Fitting an antibody to a STAS/SEC14 domain protein

The surface this antibody Fv covered spanned a helix, neighbouring strands and their loops, mixing hydrophobic side chains with acidic ones. It belonged to a STAS/SEC14 domain-containing protein from Comamonadaceae. Every complex here was modelled, and every binding outcome predicted rather than measured.

The target sequence: MTASLHFTHGPSFSVVEVTALAFLEDAEPALLEIAQRTRETGTRRLLINLVDVVGTFGPEQHHAIGLMAYRHLSHLEKVASLVPPDKLTRVSEAAARSQGMELRVFTQLMDALDWLVK

The starting antibody: VH: QVQLQESGPGLVKPSETLSLTCTVSGGDISTAFLAWGWIRQPPGKGLEWIGSIDDSGSTYYNPSLKSRVTISVDTSKNQFSLKMNSMTAADTAVYYCARIRDFEFLLRGNPLGNIIDYWGQGTLVTVSS VL: QSALTQPPSVSGAPGQRVAISCTGSSANIAGGHAVHWYQQLPRTAPKLLIYGPKFRGSGVPDRFSGSQSGTSASLVITGLQPEDEADYFCQSRESNSNRVVFGTGTKVTVL

The predicted pose of the binder on its target:
Amino acid sequence: MTASLHFTHGPSFSVVEVTALAFLEDAEPALLEIAQRTRETGTRRLLINLVDVVGTFGPEQHHAIGLMAYRHLSHLEKVASLVPPDKLTRVSEAAARSQGMELRVFTQLMDALDWLVK
Amino acid sequence: QVQLQESGPGLVKPSETLSLTCTVSGGDISTAFLAWGWIRQPPGKGLEWIGSIDDSGSTYYNPSLKSRVTISVDTSKNQFSLKMNSMTAADTAVYYCARIRDFEFLLRGNPLGNIIDYWGQGTLVTVSS
Amino acid sequence: QSALTQPPSVSGAPGQRVAISCTGSSANIAGGHAVHWYQQLPRTAPKLLIYGPKFRGSGVPDRFSGSQSGTSASLVITGLQPEDEADYFCQSRESNSNRVVFGTGTKVTVL
């Protein structure tokens, strides 16, 4: 099953909303589409809303996803990911940040939005 | 942690002008996508939006109050203020200052808009002879 | 200015489900504007409860949920607790302006 992506563009950042089942094989195609759309629109800062992703990843999968985010989204100045509180892990964040990427994971929409406009 | 604190008189005579100030701490009043507002609640009644001022300095007022309300910002003191002329007994209420997130973008097809994420404690203003 | 319409009161026993409606018009809710909900405990300032219309504010239990469709929105409390006894206000934005509009308020009583 492929991810469904919905993009909204604002003056300071863009939003992509992801509806998917949590399958690792769908992660890189989704990131490639996000990378294409953000380059086409000149987006510099992005919120990735993952609240409606059903299922969970293990630590090794989260690490791989973090490296995929670096490979495909490193053109972005800031990337915020929004997840439900019960799915919070710092593994993908740590993996992307170890490569120098400004990526952070949030459980509160308001904190993500505050960080993105700084 | 942003905190909002109202200050001003608790008692105002009929026909006089109410002047309230809200001091913002833990945040910068000039932050983009924020607006600053005043809301009142007569004892035992509902909430009434008075007005707000956004990060560009534009003001928006409740049409029923517009002729007697002025909201302003003092960025040097990190404060914003309410002036309301011609007070009457009907204006007796708890007055709240508030931080409003003024986002125009969509989530799931619904613009987020005016979210009030921080409220002051409120200050009772009584209009009495 | 038009207010959003809410029932004046609802009640339920502990553990029950209660729902609060918020009805607007094309000028606000049906115009696509998100609905937010505030909880006001006795003698306190309101607090952000639900925004946008289904996100929970900080520290809000998952027994609170929100939804929105057409001209109306709904706040649902499952597993009603005594501490949920409060006033609840919905809020939206008026179309074609940056004006805040509140609901008329609903008192929730826990029996």

HC and LC mark the antibody's heavy and light chains, each numbered sequentially rather than by an antibody scheme. Each mutant was built on the current lead, the best design up to that point.

Mutant 1. HC Phe105 to Val and HC Leu106 to Ser enhanced predicted binding. In CDR-H3, valine kept the ring's contacts with target Phe13 and Val15, while serine, like leucine, only grazed target Thr8. HC Phe103 gained contact with target Met110, and HC Glu104 with target Pro11, suggesting that a slimmer loop settled more easily. Both changes were kept.

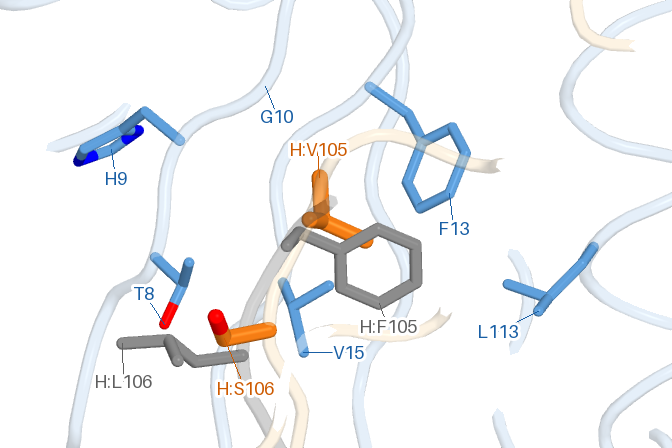
HC Phe105 to Val and Leu106 to Ser beside target Thr8, Phe13 and Val15, with old side chains gray, new ones orange and target residues blue. Each close-up shows one of several predicted models, with close polar atoms joined by dashes; a bond that most other predictions lack is treated as absent in the text.

Mutant 2. Carrying HC Arg101 to Lys and LC Lys54 to Arg, the antibody was expected to attach more firmly. Lysine preserved the salt bridge to target Asp114 and also lay against Met110 on that helix. The CDR-L2 arginine brushed target Val51 and Asp52, where its predecessor had no stable contact. Either could have helped, and both entered the current lead.

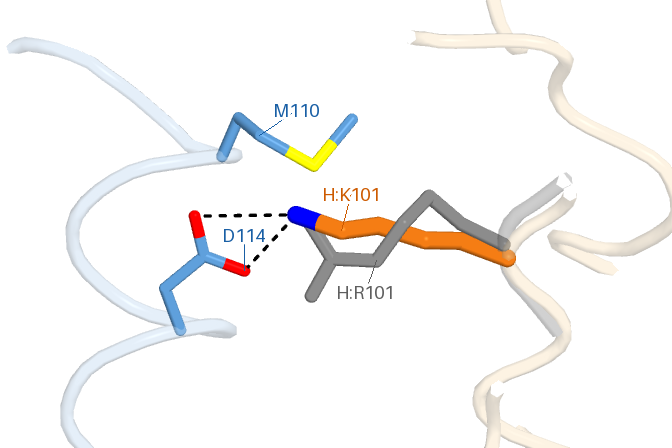
HC Arg101 to Lys beside target Met110 and Asp114.

Mutant 3. When HC Phe33 to Leu and LC Phe55 to Gln were introduced, predicted binding declined. The CDR-H1 leucine still met target Val117, and the CDR-L2 glutamine still met target Leu109, but HC Leu107 left target Val15. The rings may have covered these hydrophobic partners better, and both stayed.

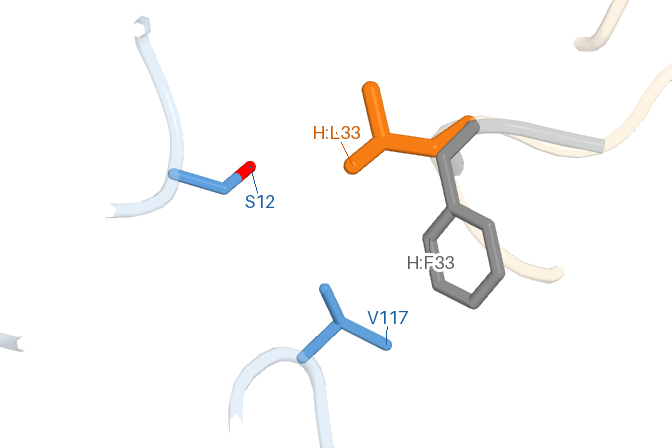
HC Phe33 to Leu near target Ser12 and Val117.

Mutant 4. With HC Val105 to Phe alone, the modelled antibody appeared to bind much less tightly. The ring reached target Leu113 as well as Phe13 and Val15, but the antibody shifted, separating HC Glu104 from target Pro11 and HC Leu107 from target Val15. This reversal isolated valine's value: the site apparently had little room to spare.

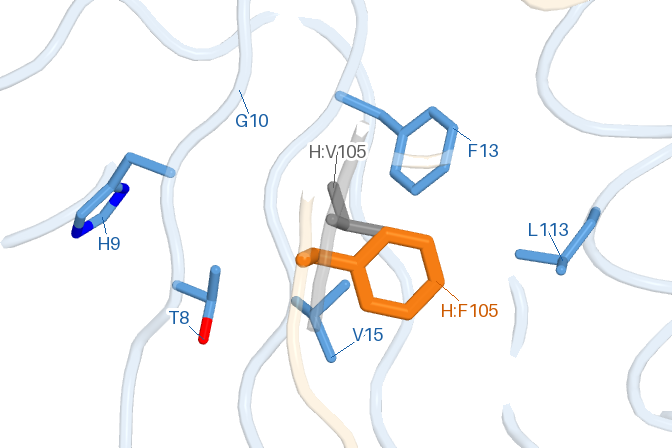
HC Val105 to Phe among target Phe13, Val15 and Leu113.

Mutant 5. HC Val105 to Phe with HC Arg108 to Lys greatly diminished predicted binding. Lysine retained arginine's backbone hydrogen bond to target Glu17 and salt bridge to target Asp52. The ring again reached target Leu113, while HC Phe103 lost target Met110. Given its effect alone, phenylalanine was the likelier cause.

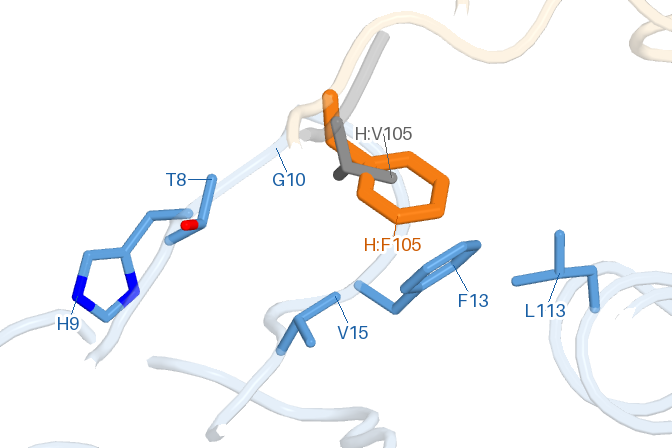
HC Val105 to Phe near target Phe13, Val15 and Leu113.

Mutant 6. Carrying HC Phe33 to Glu, HC Phe103 to Leu and HC Leu107 to Trp, the antibody was predicted to attach far less firmly. HC Phe33 had rested on target Val117, HC Phe103 on target Phe13, Met110, Leu113 and Val117, and HC Leu107 on target Val15, Glu17 and Leu109. Adding charge and reshaping this largely hydrophobic patch plausibly spoiled the fit, but no reliable complex emerged to show how.

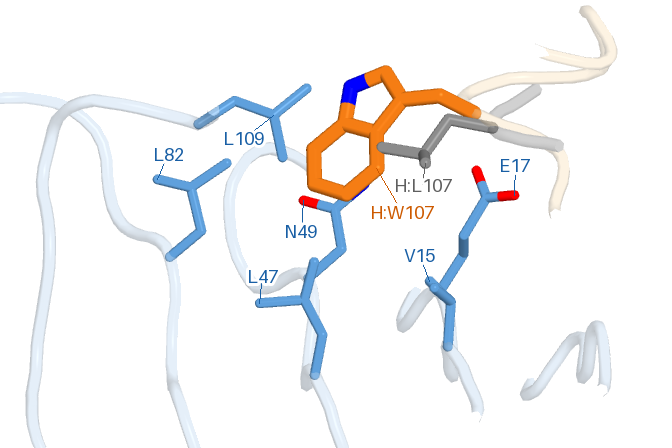
HC Leu107 to Trp near target Val15, Glu17 and Leu109.

Mutant 7. When HC Asn114 to Leu was introduced into the current lead, predicted binding improved. Neither residue held a lasting target contact. Elsewhere in CDR-H3, HC Ser106 gained a backbone hydrogen bond to target Thr8, while HC Leu107 left target Val15 and Glu17. The benefit was presumably indirect, perhaps through loop shape. The leucine was carried forward.

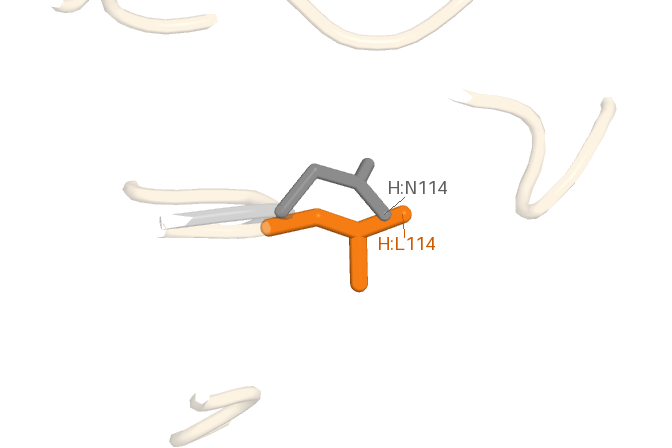
HC Asn114 to Leu, with no target residue close enough to draw.

Mutant 8. With HC Lys101 to Pro, HC Arg108 to Gln and LC Tyr51 to His, modelled binding appeared much weaker. The HC changes removed salt bridges to target Asp114 and Asp52, although HC Arg99 picked up the former. In the LC framework, histidine stayed against target Leu109 and Met110 but lacked tyrosine's hydrogen bond to the Met110 backbone. Any of these losses could have mattered.

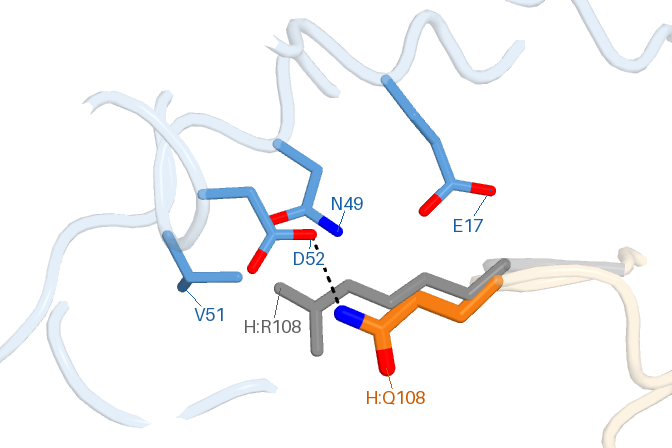
HC Arg108 to Gln near target Glu17 and Asp52.

Mutant 9. HC Phe33 to Asn with HC Val105 to Phe sharply diminished computed binding. Asparagine traded packing against target Val117 for a hydrogen bond to target Ser12. The new ring added target Thr8, but HC Phe103 lost target Met110 and Val117. Bulk at HC position 105 again seemed to unseat a neighbour.

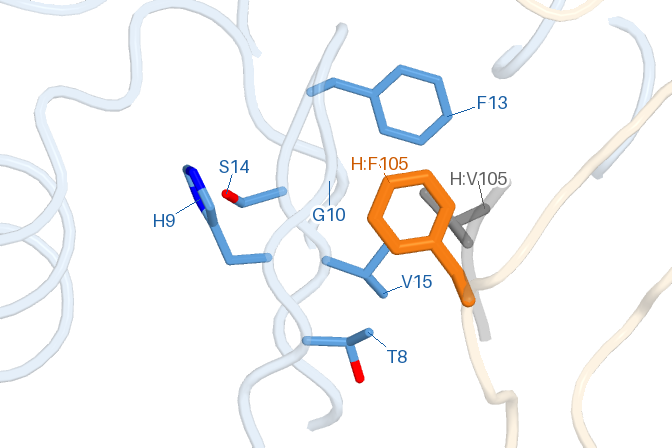
HC Val105 to Phe beside target Thr8, Phe13 and Val15.

Mutant 10. Carrying HC Val105 to Phe and LC Val100 to Leu, the antibody was expected to attach much less firmly. The CDR-L3 position had no consistent target contact before or after. The ring spread onto target Thr8 and Leu113, while HC Ser106 lost its hydrogen bond and HC Phe103 left target Val117, pointing once more to crowding.

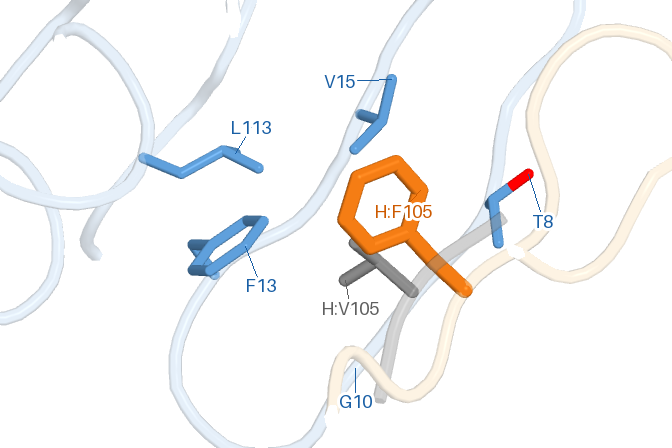
HC Val105 to Phe among target Thr8, Phe13, Val15 and Leu113.

Mutant 11. When HC Ser106 to Asn, HC Ile115 to Val and LC Tyr51 to Asp were introduced, predicted binding declined steeply. Serine had bonded to target Thr8, isoleucine had touched target Met110, and tyrosine had covered target Leu109 and Met110. The mutant could not be placed with confidence, though a carboxylate would probably suit that hydrophobic stretch poorly.

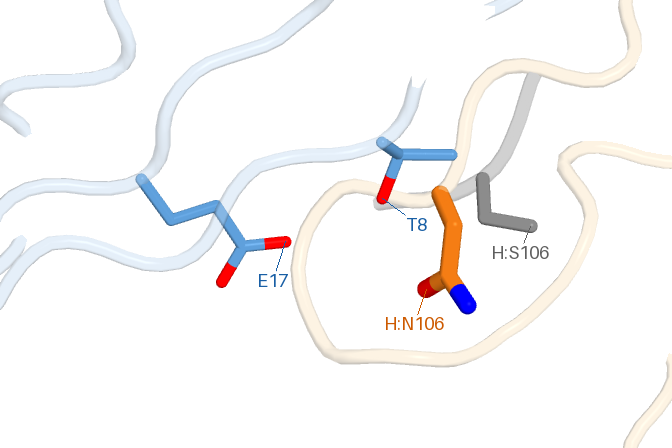
HC Ser106 to Asn near target Thr8 and Glu17.

Mutant 12. With HC Leu107 to Phe, HC Arg108 to Lys and LC Tyr51 to Trp, the modelled antibody appeared to bind far less tightly. Phenylalanine reached beyond target Leu109 to Val15, Leu47, Asn49 and Leu82, and lysine kept arginine's bonds. Tryptophan added target Leu113 but lost the hydrogen bond to target Met110. The HC Ser106 hydrogen bond also went, as did a salt bridge from LC Arg54 to target Asp52. Extra packing apparently could not compensate.

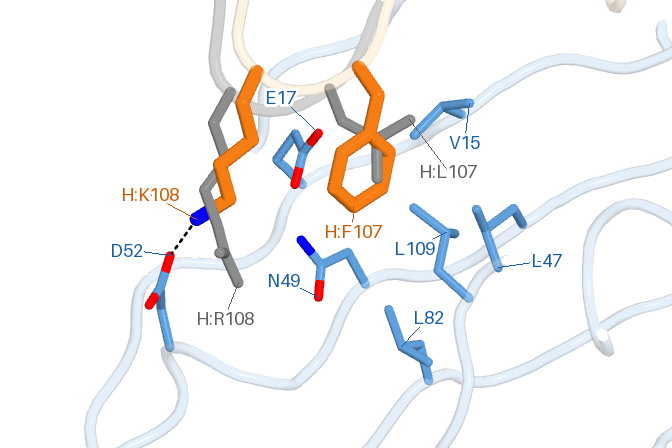
HC Leu107 to Phe and Arg108 to Lys near target Glu17, Asp52, Leu82 and Leu109.

Mutant 13. LC Ile29 to Asp, LC Phe55 to Tyr and LC Gly57 to Ser together enhanced predicted binding. Tyrosine kept a ring against target Leu109 and added a hydrogen bond to target Asn49. Serine skimmed target Gln108, and the CDR-L1 aspartate made no stable contact. HC Arg108 also gained hydrogen bonds to target Thr19 and the Val18 backbone. No change could be credited alone, and all three joined the current lead.

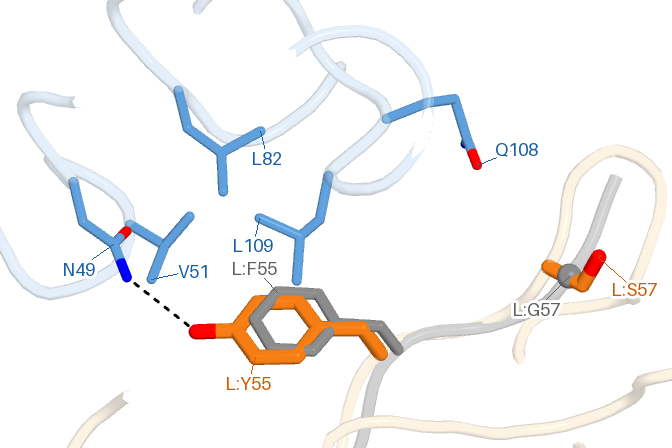
LC Phe55 to Tyr and Gly57 to Ser beside target Asn49, Gln108 and Leu109.

Mutant 14. Carrying HC Asp117 to Ile and LC Tyr55 to Thr, the antibody was predicted to attach far less firmly. Isoleucine leaned on target Met110, which aspartate had only brushed. Threonine still touched target Leu109 but lost the bond to target Asn49, and CDR-H3 lost hydrogen bonds to target Thr8 and Val18. Threonine may have been too short to replace the ring.

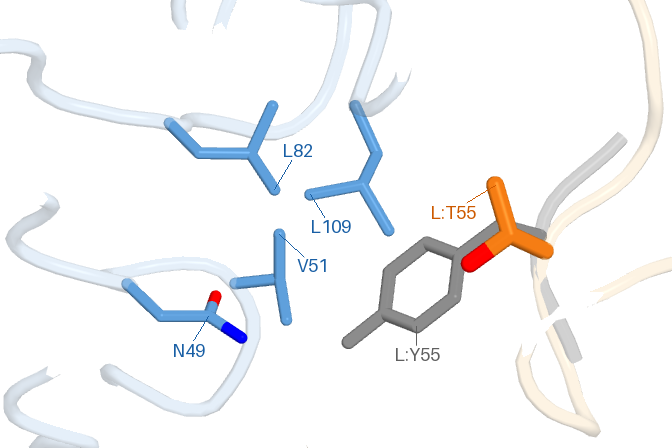
LC Tyr55 to Thr near target Asn49 and Leu109.

Mutant 15. When HC Ser106 to Met, LC Tyr51 to Ile and LC Tyr55 to Leu were introduced, computed binding fell sharply. All three still touched the target, but their respective hydrogen bonds to its Thr8, Met110 and Asn49 vanished, and LC position 51 lost target Leu109. Hydrophobic contact alone seemed insufficient.

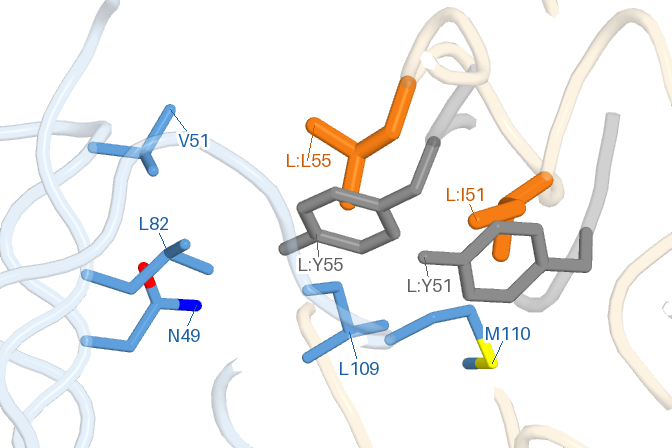
LC Tyr55 to Leu and Tyr51 to Ile beside target Asn49, Leu109 and Met110.

Mutant 16. With HC Glu104 to Asp, HC Arg108 to Gly and LC Tyr55 to Phe, the modelled antibody appeared to bind about as tightly. Aspartate stayed on target Pro11, and phenylalanine lost the bond to target Asn49 but met target Leu82 and Leu109. Glycine kept only the backbone bond to target Glu17, giving up salt bridges to target Glu17 and Asp52 and bonds to target Val18 and Thr19. The contacts did not explain why this cost so little. The current lead stood.

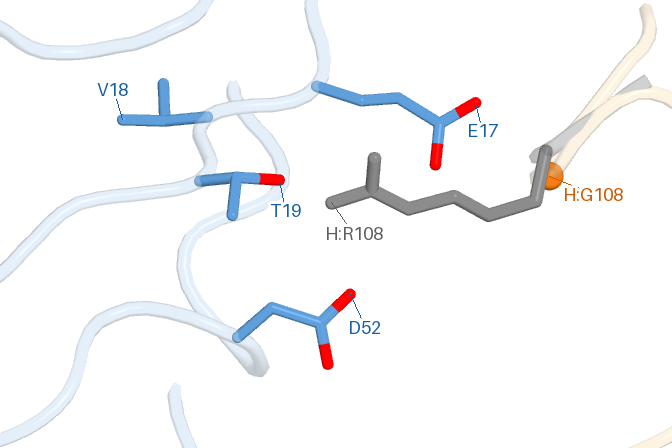
HC Arg108 to Gly near target Glu17, Val18, Thr19 and Asp52.

Mutant 17. LC Tyr55 to Gly greatly diminished predicted binding. Contacts with target Asn49 and Leu109 disappeared, along with CDR-H3 hydrogen bonds to target Thr8, Val18 and Thr19. This single change suggested that the side chain also steadied the wider interface, and tyrosine stayed.

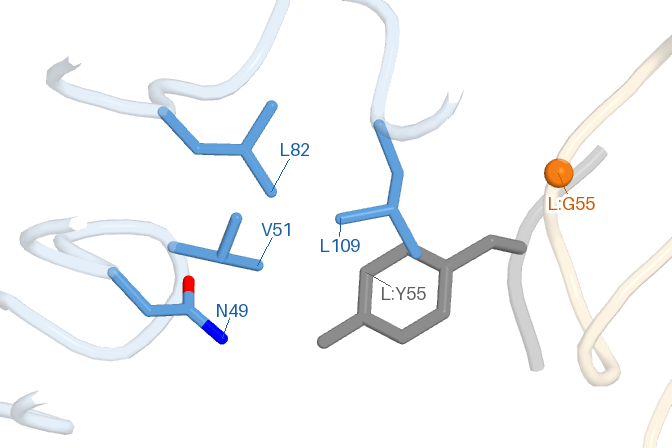
LC Tyr55 to Gly beside target Asn49, Leu82 and Leu109.

The best design was mutant 13, which inherited the changes from mutants 1, 2 and 7 and was predicted to bind far better than the starting antibody.

Its sequence: VH: QVQLQESGPGLVKPSETLSLTCTVSGGDISTAFLAWGWIRQPPGKGLEWIGSIDDSGSTYYNPSLKSRVTISVDTSKNQFSLKMNSMTAADTAVYYCARIKDFEVSLRGNPLGLIIDYWGQGTLVTVSS VL: QSALTQPPSVSGAPGQRVAISCTGSSANDAGGHAVHWYQQLPRTAPKLLIYGPRYRSSGVPDRFSGSQSGTSASLVITGLQPEDEADYFCQSRESNSNRVVFGTGTKVTVL

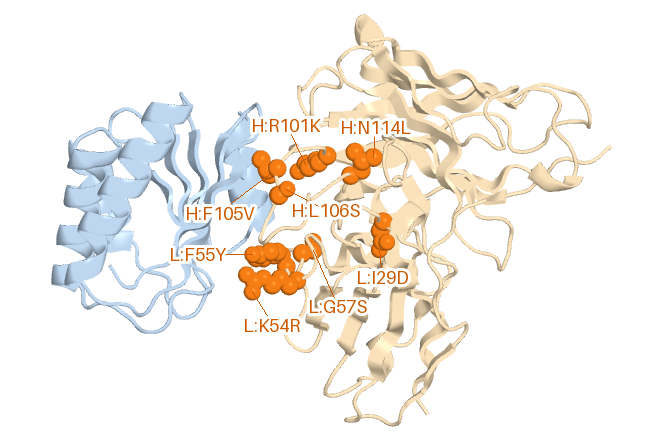
The final complex, with the target pale blue, the antibody pale orange and side chains that differ from the start as orange spheres.

The predictions favored hydrophobic cover for the target helix, with polar bonds around it. HC Phe103 spanned target Phe13, Met110, Leu113 and Val117, supported by HC Phe33, Leu107 and Ile115, while HC Lys101 paired with target Asp114. LC Tyr51 both packed and hydrogen bonded there, and every mutant replacing it fared badly, though always alongside other changes. LC position 55 did best with an aromatic ring against target Leu109.

Along the strands, the predictions favored a compact valine at HC position 105, with backbone hydrogen bonds from HC positions 106 and 108 to target Thr8 and Glu17. The HC Arg108 side chain seemed less essential than its contacts implied. The things to avoid were phenylalanine at HC position 105, losing the ring at LC position 55, and adding bulk at the expense of existing hydrogen bonds.